Designing a nanobody against a putative pre-16S rRNA nuclease

Our target is a bacterial protein, or possibly one domain of it, annotated as a putative pre-16S rRNA nuclease.

Target sequence: MRFLAIDVGEKRIGLAITDPTNTIALEHSVVSPDQFKEKLQELFETEGVGAIVVGRPRNLNGDLGPQSKKIEDFIKKEVVGINIEIIWEDESLTSKMAEDELKRKGYSGKEIKEKVDVVAARIILESYLRRI

Starting nanobody: QVQLQESGGGLVQAGGSLRLSCAASGQTFGIFVMGWFRQAPGKEREFVALIRFFVDRTYYADSVQGRFTISRDNAETTVYLQMNSLKPEDTAVYYCAAAAGKASRDESAYTYWGQGTQVTVSS

Backbone model:
Amino acid sequence: MRFLAIDVGEKRIGLAITDPTNTIALEHSVVSPDQFKEKLQELFETEGVGAIVVGRPRNLNGDLGPQSKKIEDFIKKEVVGINIEIIWEDESLTSKMAEDELKRKGYSGKEIKEKVDVVAARIILESYLRRI
Amino acid sequence: QVQLQESGGGLVQAGGSLRLSCAASGQTFGIFVMGWFRQAPGKEREFVALIRFFVDRTYYADSVQGRFTISRDNAETTVYLQMNSLKPEDTAVYYCAAAAGKASRDESAYTYWGQGTQVTVSS
């Protein structure tokens, strides 16, 4: 079963998926919150996804803040009544790391805005794979 | 190991209604599609309805469209088949099925099966 990493945003949700051997994190796509359930159904049906790894930001003091609560509530509502494994992964630095990577690669500010969500999802998934 | 248990079958007069339930138990992890099939005496088992869990999208055989409704319990891995305007030709053993893969009207796509519940519609 493959892992699907999710970087939840208000307007855009970044998705990354493991390769079939669960050794490499691959950038997948960006969807709107309205498209999220359909994308989950598709991925779980066609790609052998069995668990989701969801980024959960912490405040500067290390506590889970209101944004993490919003993300948790959103995910739980979207998968209500569905028996899947939900893995929460700390992403307090992930968006910054995604931005820095894109800057190092020479992307413009506009390109960074377009790509940061999927890169952040990949970084979340890489962090999870290193931890296990 | 997933176990599917149907309930709600029985005898009903034509024009009547029944509601079937299918509860999944055991390791229900990874079930995202469930459906109903039926087999009348001397006939091949045929598709009745299915539901895809994330989107709650439903699909029906032409013979039951508009009369039957499949639904699921948001709190559990349980599906229902509400059967209205029943006809004698709806008489069959009704089987619940679950897939760990693609939604399909083809029974070969389903990994887990219940033992079936008899529905008999008298004229």

The site combines a helical surface, carrying Glu38, Gln41 and Glu45, with a loop running from Val80 to Glu85. Nonpolar side chains, including Leu40, Phe44, Val79 and Ile82, also line it. Numbering runs sequentially along each chain, not by an antibody scheme.

All the structures and effects here are computed, not measured. Each mutant is built on the current lead and compared with it, beginning with the starting nanobody.

1. We begin in the binder's CDR2 with Val55Leu. The valine rests against target Lys37, Glu38 and Gln41, and its backbone hydrogen-bonds to Gln41. Predicted binding, given this substitution, drops sharply. No reliable complex emerges, perhaps because the longer leucine cannot sit as close to the helix. We keep valine.

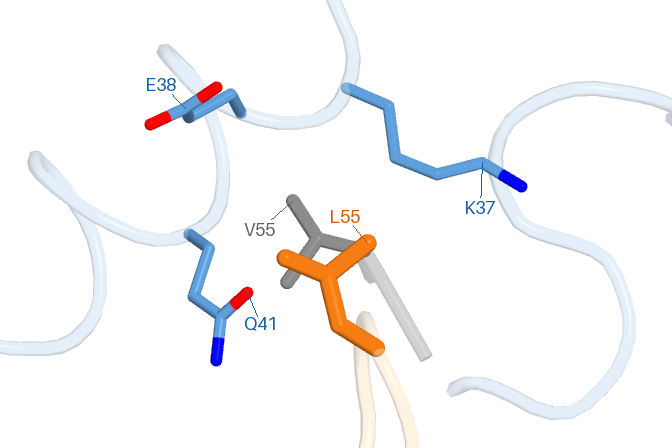
Val55Leu beside target Lys37, Glu38 and Gln41, with the old side chain gray, the new one orange and target residues blue. Only one of the repeated predictions is pictured each time, with dashes for its possible hydrogen bonds; the discussion ignores those that don't recur across predictions.

2. Ala103Arg changes a CDR3 residue that only grazes target Glu45. What happens to predicted binding is that it goes down. The arginine also just grazes Glu45 and forms no salt bridge, so it seems to add bulk without finding a partner for its charge. Alanine stays.

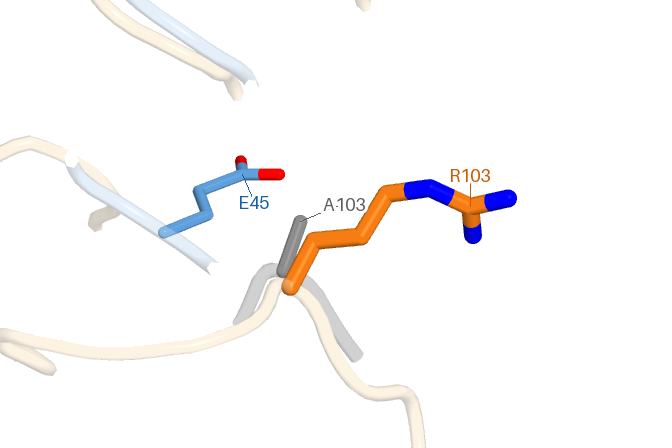
Ala103Arg near target Glu45.

3. Phe32Ala removes a CDR1 ring that lies against target Phe44, Ile82 and Ile84. In this mutant, modelled recognition of the target is far poorer than in the current lead. The binder has no dependable placement, which suggests that this design relies on the ring's nonpolar contacts. The lead is unchanged.

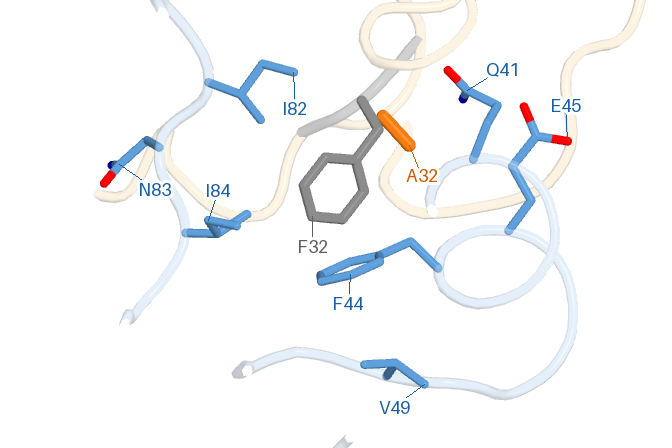
Phe32Ala laid onto the earlier design's pose, with target residues including Phe44, Ile82 and Ile84.

4. Now take Phe53Leu, in CDR2. The phenylalanine touches target Ile82, and its backbone hydrogen-bonds to Gln41. This mutant versus the current lead: about equivalent in predicted binding. Leucine preserves both interactions, so the ring appears dispensable, although framework Arg72 loses its hydrogen bond to the target's Gly81 backbone. We stay with the lead.

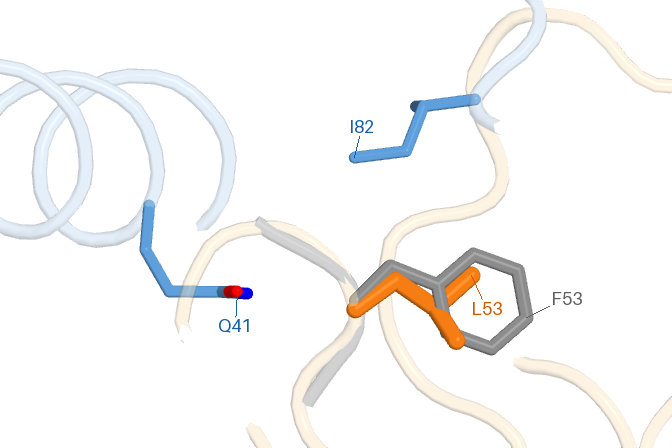
Phe53Leu with target Gln41 and Ile82.

5. Phe29Asn + Phe54Leu replaces rings in CDR1 and CDR2. Phe29 covers target Met1, Gly50, Asn83, Ile84 and Glu85. Phe54 nestles among Leu40, Gln41, Phe44, Val79, Ile82 and Ile84, with a backbone hydrogen bond to Gln41. Given this pair, computed binding rises, and both substitutions enter the lead.

Asn29 contacts only Asn83. Leu54 gives up Ile84 and reaches Lys37, while keeping the ring's other interactions. Elsewhere, binder Asn74 settles against target Gly81, and Phe53 loses its backbone bond to Gln41. Smaller side chains may let the loops seat better, but we cannot credit either substitution alone.

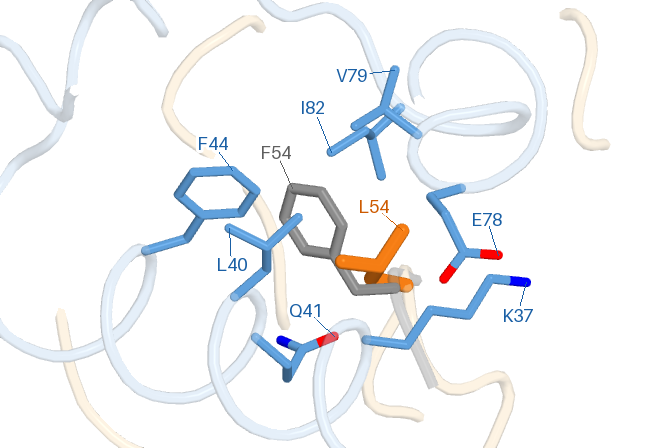
Phe54Leu among target residues including Lys37, Leu40, Gln41, Phe44, Val79 and Ile82.

6. We return to Phe32Ala on this new background. The ring now contacts target Phe44 and Ile82, and the residue's backbone hydrogen-bonds to Gln41. Predicted binding goes up, and this mutant becomes the current lead.

Alanine retains the bond to Gln41. Binder Gly30 gains a backbone-to-backbone hydrogen bond with target Asn83, while Asn74 loses its contact with Gly81. Plausibly, with positions 29 and 54 changed, removing the ring lets CDR1 settle along the target loop. Notice that the same substitution was very costly in the starting design.

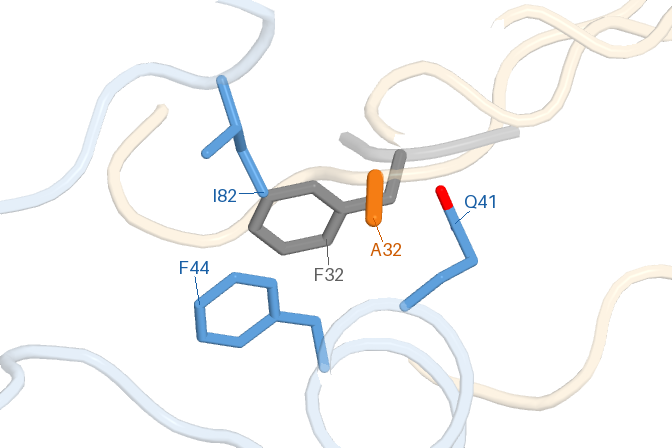
Phe32Ala with target Gln41, Phe44 and Ile82.

7. Leu54Tyr alters the binder residue tucked among target Lys37, Leu40, Gln41, Phe44, Val79 and Ile82. In this mutant, predicted recognition is much poorer than in the current lead, and no convincing complex forms. Phenylalanine fitted here earlier, so size may not be the whole explanation: the hydroxyl probably suits this largely nonpolar pocket badly. Leucine stays.

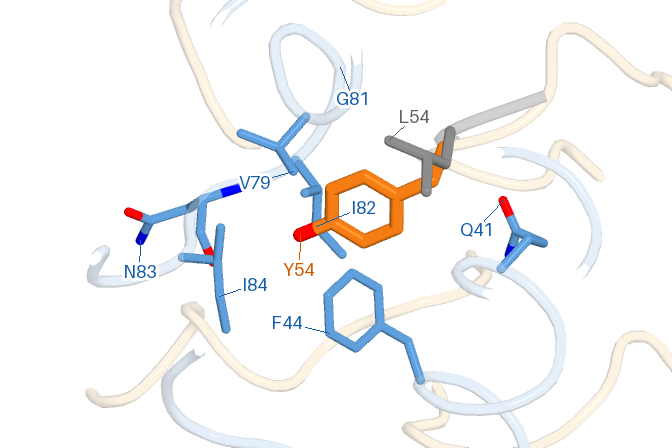
Leu54Tyr laid onto the earlier design's pose, with target residues including Gln41, Phe44, Val79 and Ile82.

8. Arg52Asp reverses a CDR2 charge. The arginine forms salt bridges with target Glu38 and Glu45 and leans on Gln41. Against the current lead, expected binding is far weaker. The binder finds no reliable position, probably because aspartate both forfeits the salt bridges and faces like charges. We keep arginine.

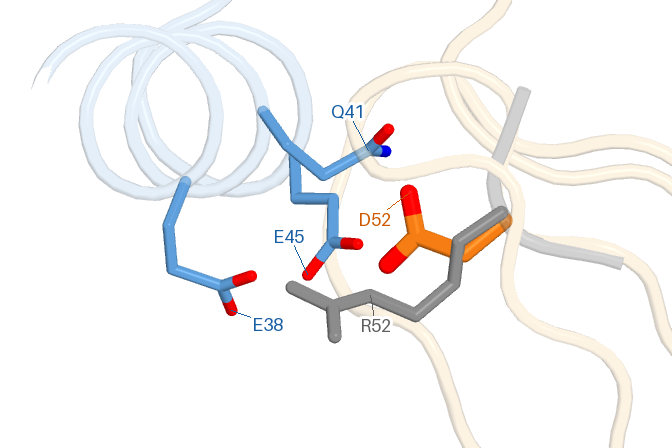
Arg52Asp laid onto the earlier design's pose, with target Glu38, Gln41 and Glu45.

9. Leu54Asn puts an amide where the leucine meets target Leu40, Phe44, Val79 and Ile82. Modelled binding, given this change, falls steeply, with no trustworthy placement. Asparagine is close to leucine in size, so polarity is the likely problem, as with tyrosine. Burying an amide costs it its hydrogen bonds to water. The lead stands.

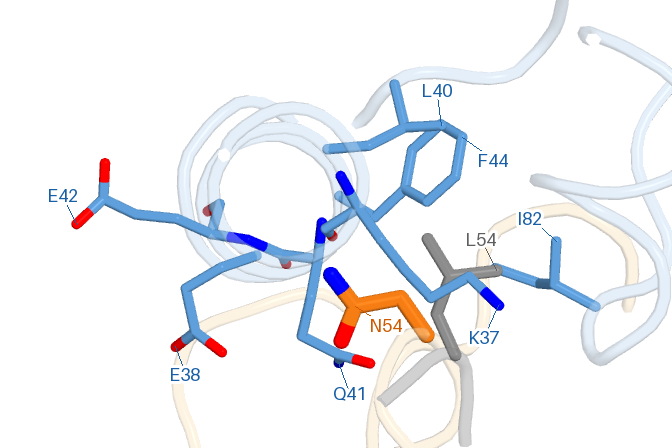
Leu54Asn laid onto the earlier design's pose, with target residues including Leu40, Gln41, Phe44 and Ile82.

10. Ala103Tyr revisits the CDR3 alanine that brushes target Glu45. What happens to computed binding is that it goes down a long way. The tyrosine does press against Glu45, so the contacts alone do not explain the loss. Taken with the arginine result, it suggests that large side chains disturb how CDR3 sits. Alanine remains.

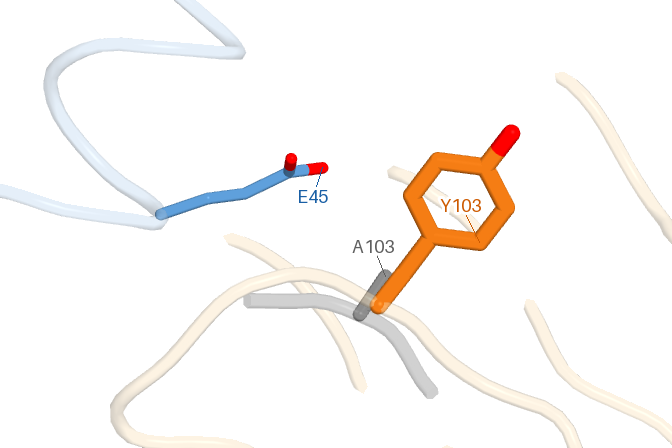
Ala103Tyr near target Glu45.

11. Arg52Asn puts a neutral side chain in place of the arginine bridging target Glu38 and Glu45. Predicted recognition in this mutant is far poorer than in the current lead, and the complex is left uncertain. Repulsion therefore seems insufficient to explain the aspartate result: the position probably needs arginine's positive charge, its reach, or both. Arginine stays.

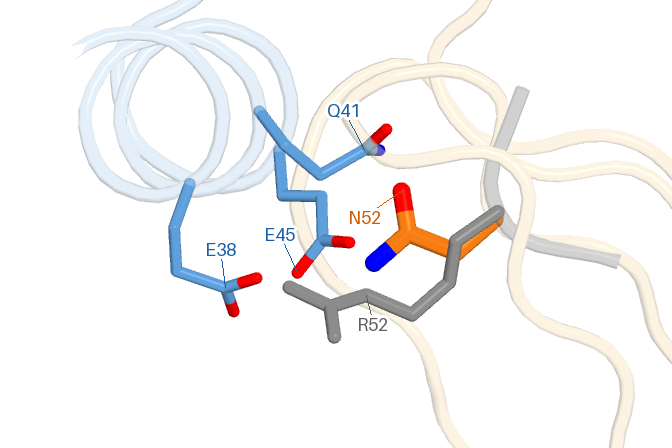
Arg52Asn laid onto the earlier design's pose, with target Glu38, Gln41 and Glu45.

12. Asn29Tyr + Gly101Leu enlarges residues in CDR1 and CDR3. In the current lead, Asn29 hydrogen-bonds to the backbone of target Gly50, and Gly101 just reaches Glu45. This pair versus the lead: much weaker predicted binding. There is no dependable structure to inspect. Losing the asparagine's bond or crowding CDR3 could each be responsible, and neither substitution is kept.

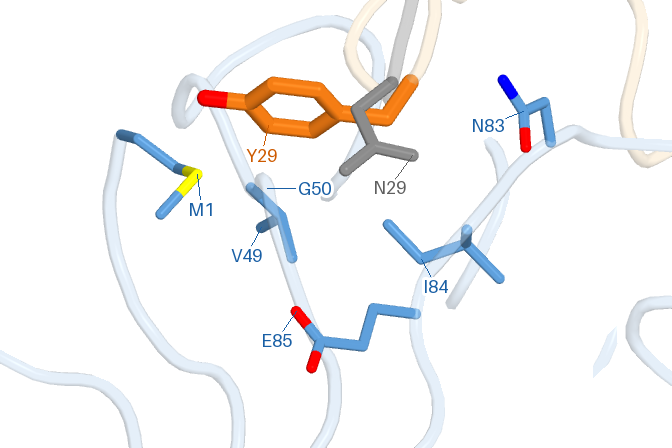
Asn29Tyr laid onto the earlier design's pose, with target residues including Gly50, Asn83 and Glu85.

13. Asn29Asp keeps the shape of the side chain that bonds to target Gly50, but makes it acidic. Expected binding, given this substitution, drops heavily, and the binder cannot be placed with confidence. Aspartate cannot donate a hydrogen bond as the amide can, and nearby target Glu85 may repel it. We retain asparagine.

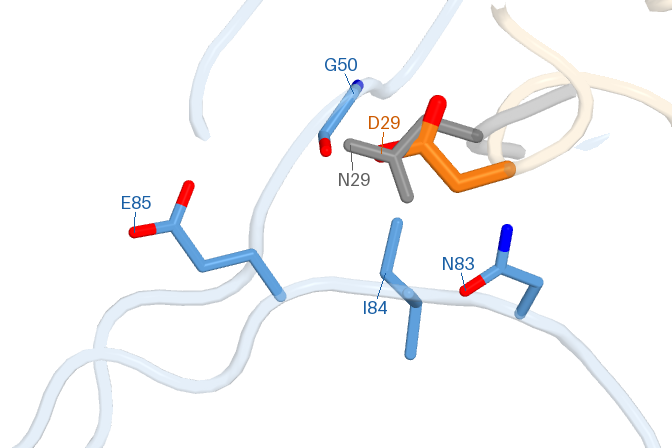
Asn29Asp laid onto the earlier design's pose, with target Gly50, Asn83, Ile84 and Glu85.

14. Ile31Phe changes a CDR1 residue in only glancing contact with target Ile82. Predicted binding essentially stays put. The phenylalanine makes the same marginal contact, so this side chain probably contributes little to the interface. The lead keeps isoleucine.

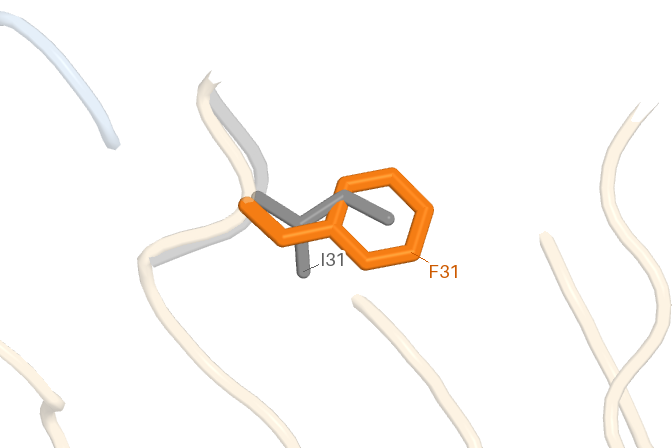
Ile31Phe, with no target residue close enough to be drawn.

15. Val33Leu + Gly101Leu changes two binder residues facing target Glu45: Val33 rests against it, and Gly101 skims it. In this mutant, modelled recognition is far poorer than in the current lead. No credible complex results, possibly because the leucines crowd the helix. Gly101Leu is common to this pair and mutant 12, which makes it suspect, but it is not tested alone. We keep neither change.

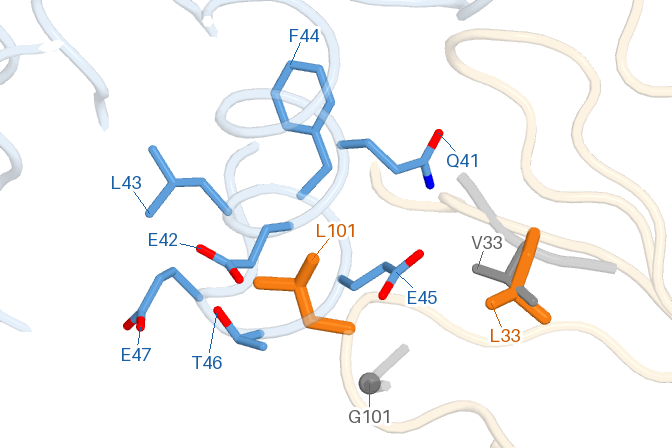
Val33Leu + Gly101Leu laid onto the earlier design's pose, with target residues including Phe44, Glu45 and Thr46.

16. We come back to Phe53Leu, where the phenylalanine now has only faint contact with target Gln41 and Gly81. This mutant versus the current lead: far stronger in predicted binding. It takes over as lead.

Leucine adds a light touch on Ile82. Binder Asn74 now rests against target Val80, and Arg72 loses its hydrogen bond to Gly81. These small shifts do not readily explain so large a gain, though a smaller side chain may ease the framework's approach to the loop. Recall that this substitution made little difference in the starting design.

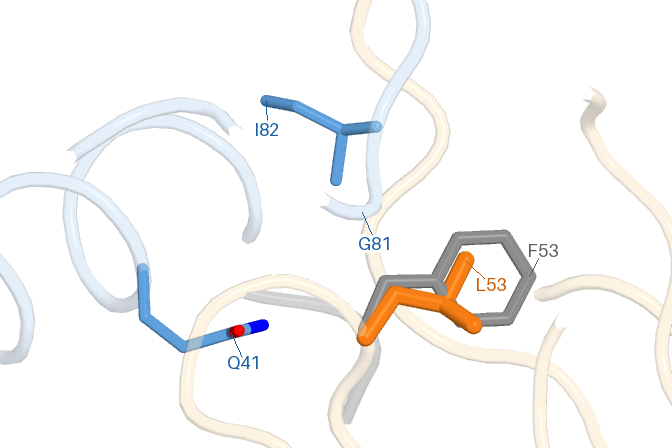
Phe53Leu with target Gln41, Gly81 and Ile82.

The best design overall carries Phe29Asn + Phe32Ala + Phe53Leu + Phe54Leu. Its interface is modelled with confidence, and its predicted binding is far better than that of the start.

Final nanobody: QVQLQESGGGLVQAGGSLRLSCAASGQTNGIAVMGWFRQAPGKEREFVALIRLLVDRTYYADSVQGRFTISRDNAETTVYLQMNSLKPEDTAVYYCAAAAGKASRDESAYTYWGQGTQVTVSS

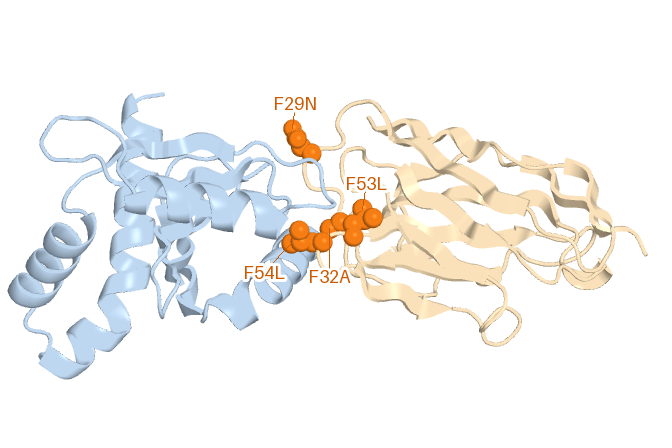
The whole final complex, with the target pale blue, the binder pale orange and side chains that differ from the start as orange spheres.

So what does this target want? The predictions favor a nonpolar side chain at binder position 54, leucine in our best design, set among target Leu40, Phe44, Val79 and Ile82. They favor arginine at 52 to bridge Glu38 and Glu45, and a compact valine at 55 against the helix. Binder Arg57 also pairs with Glu38, though it is not varied here.

Backbone hydrogen bonds carry much of the rest: from binder Ala32, Leu54 and Val55 to target Gln41, from Gly30 to Asn83, and from Ala103 to Glu45. The models prefer asparagine over aspartate at 29, and they reward alanine at 32 and leucine at 53 only once neighboring rings are gone.

The predictions argue against polar groups at 54, short acidic or neutral replacements at 52, and extra bulk at 55 or 103, and perhaps at 101. Above all, they favor judging each substitution alongside its neighbors, and trying it again when those neighbors change.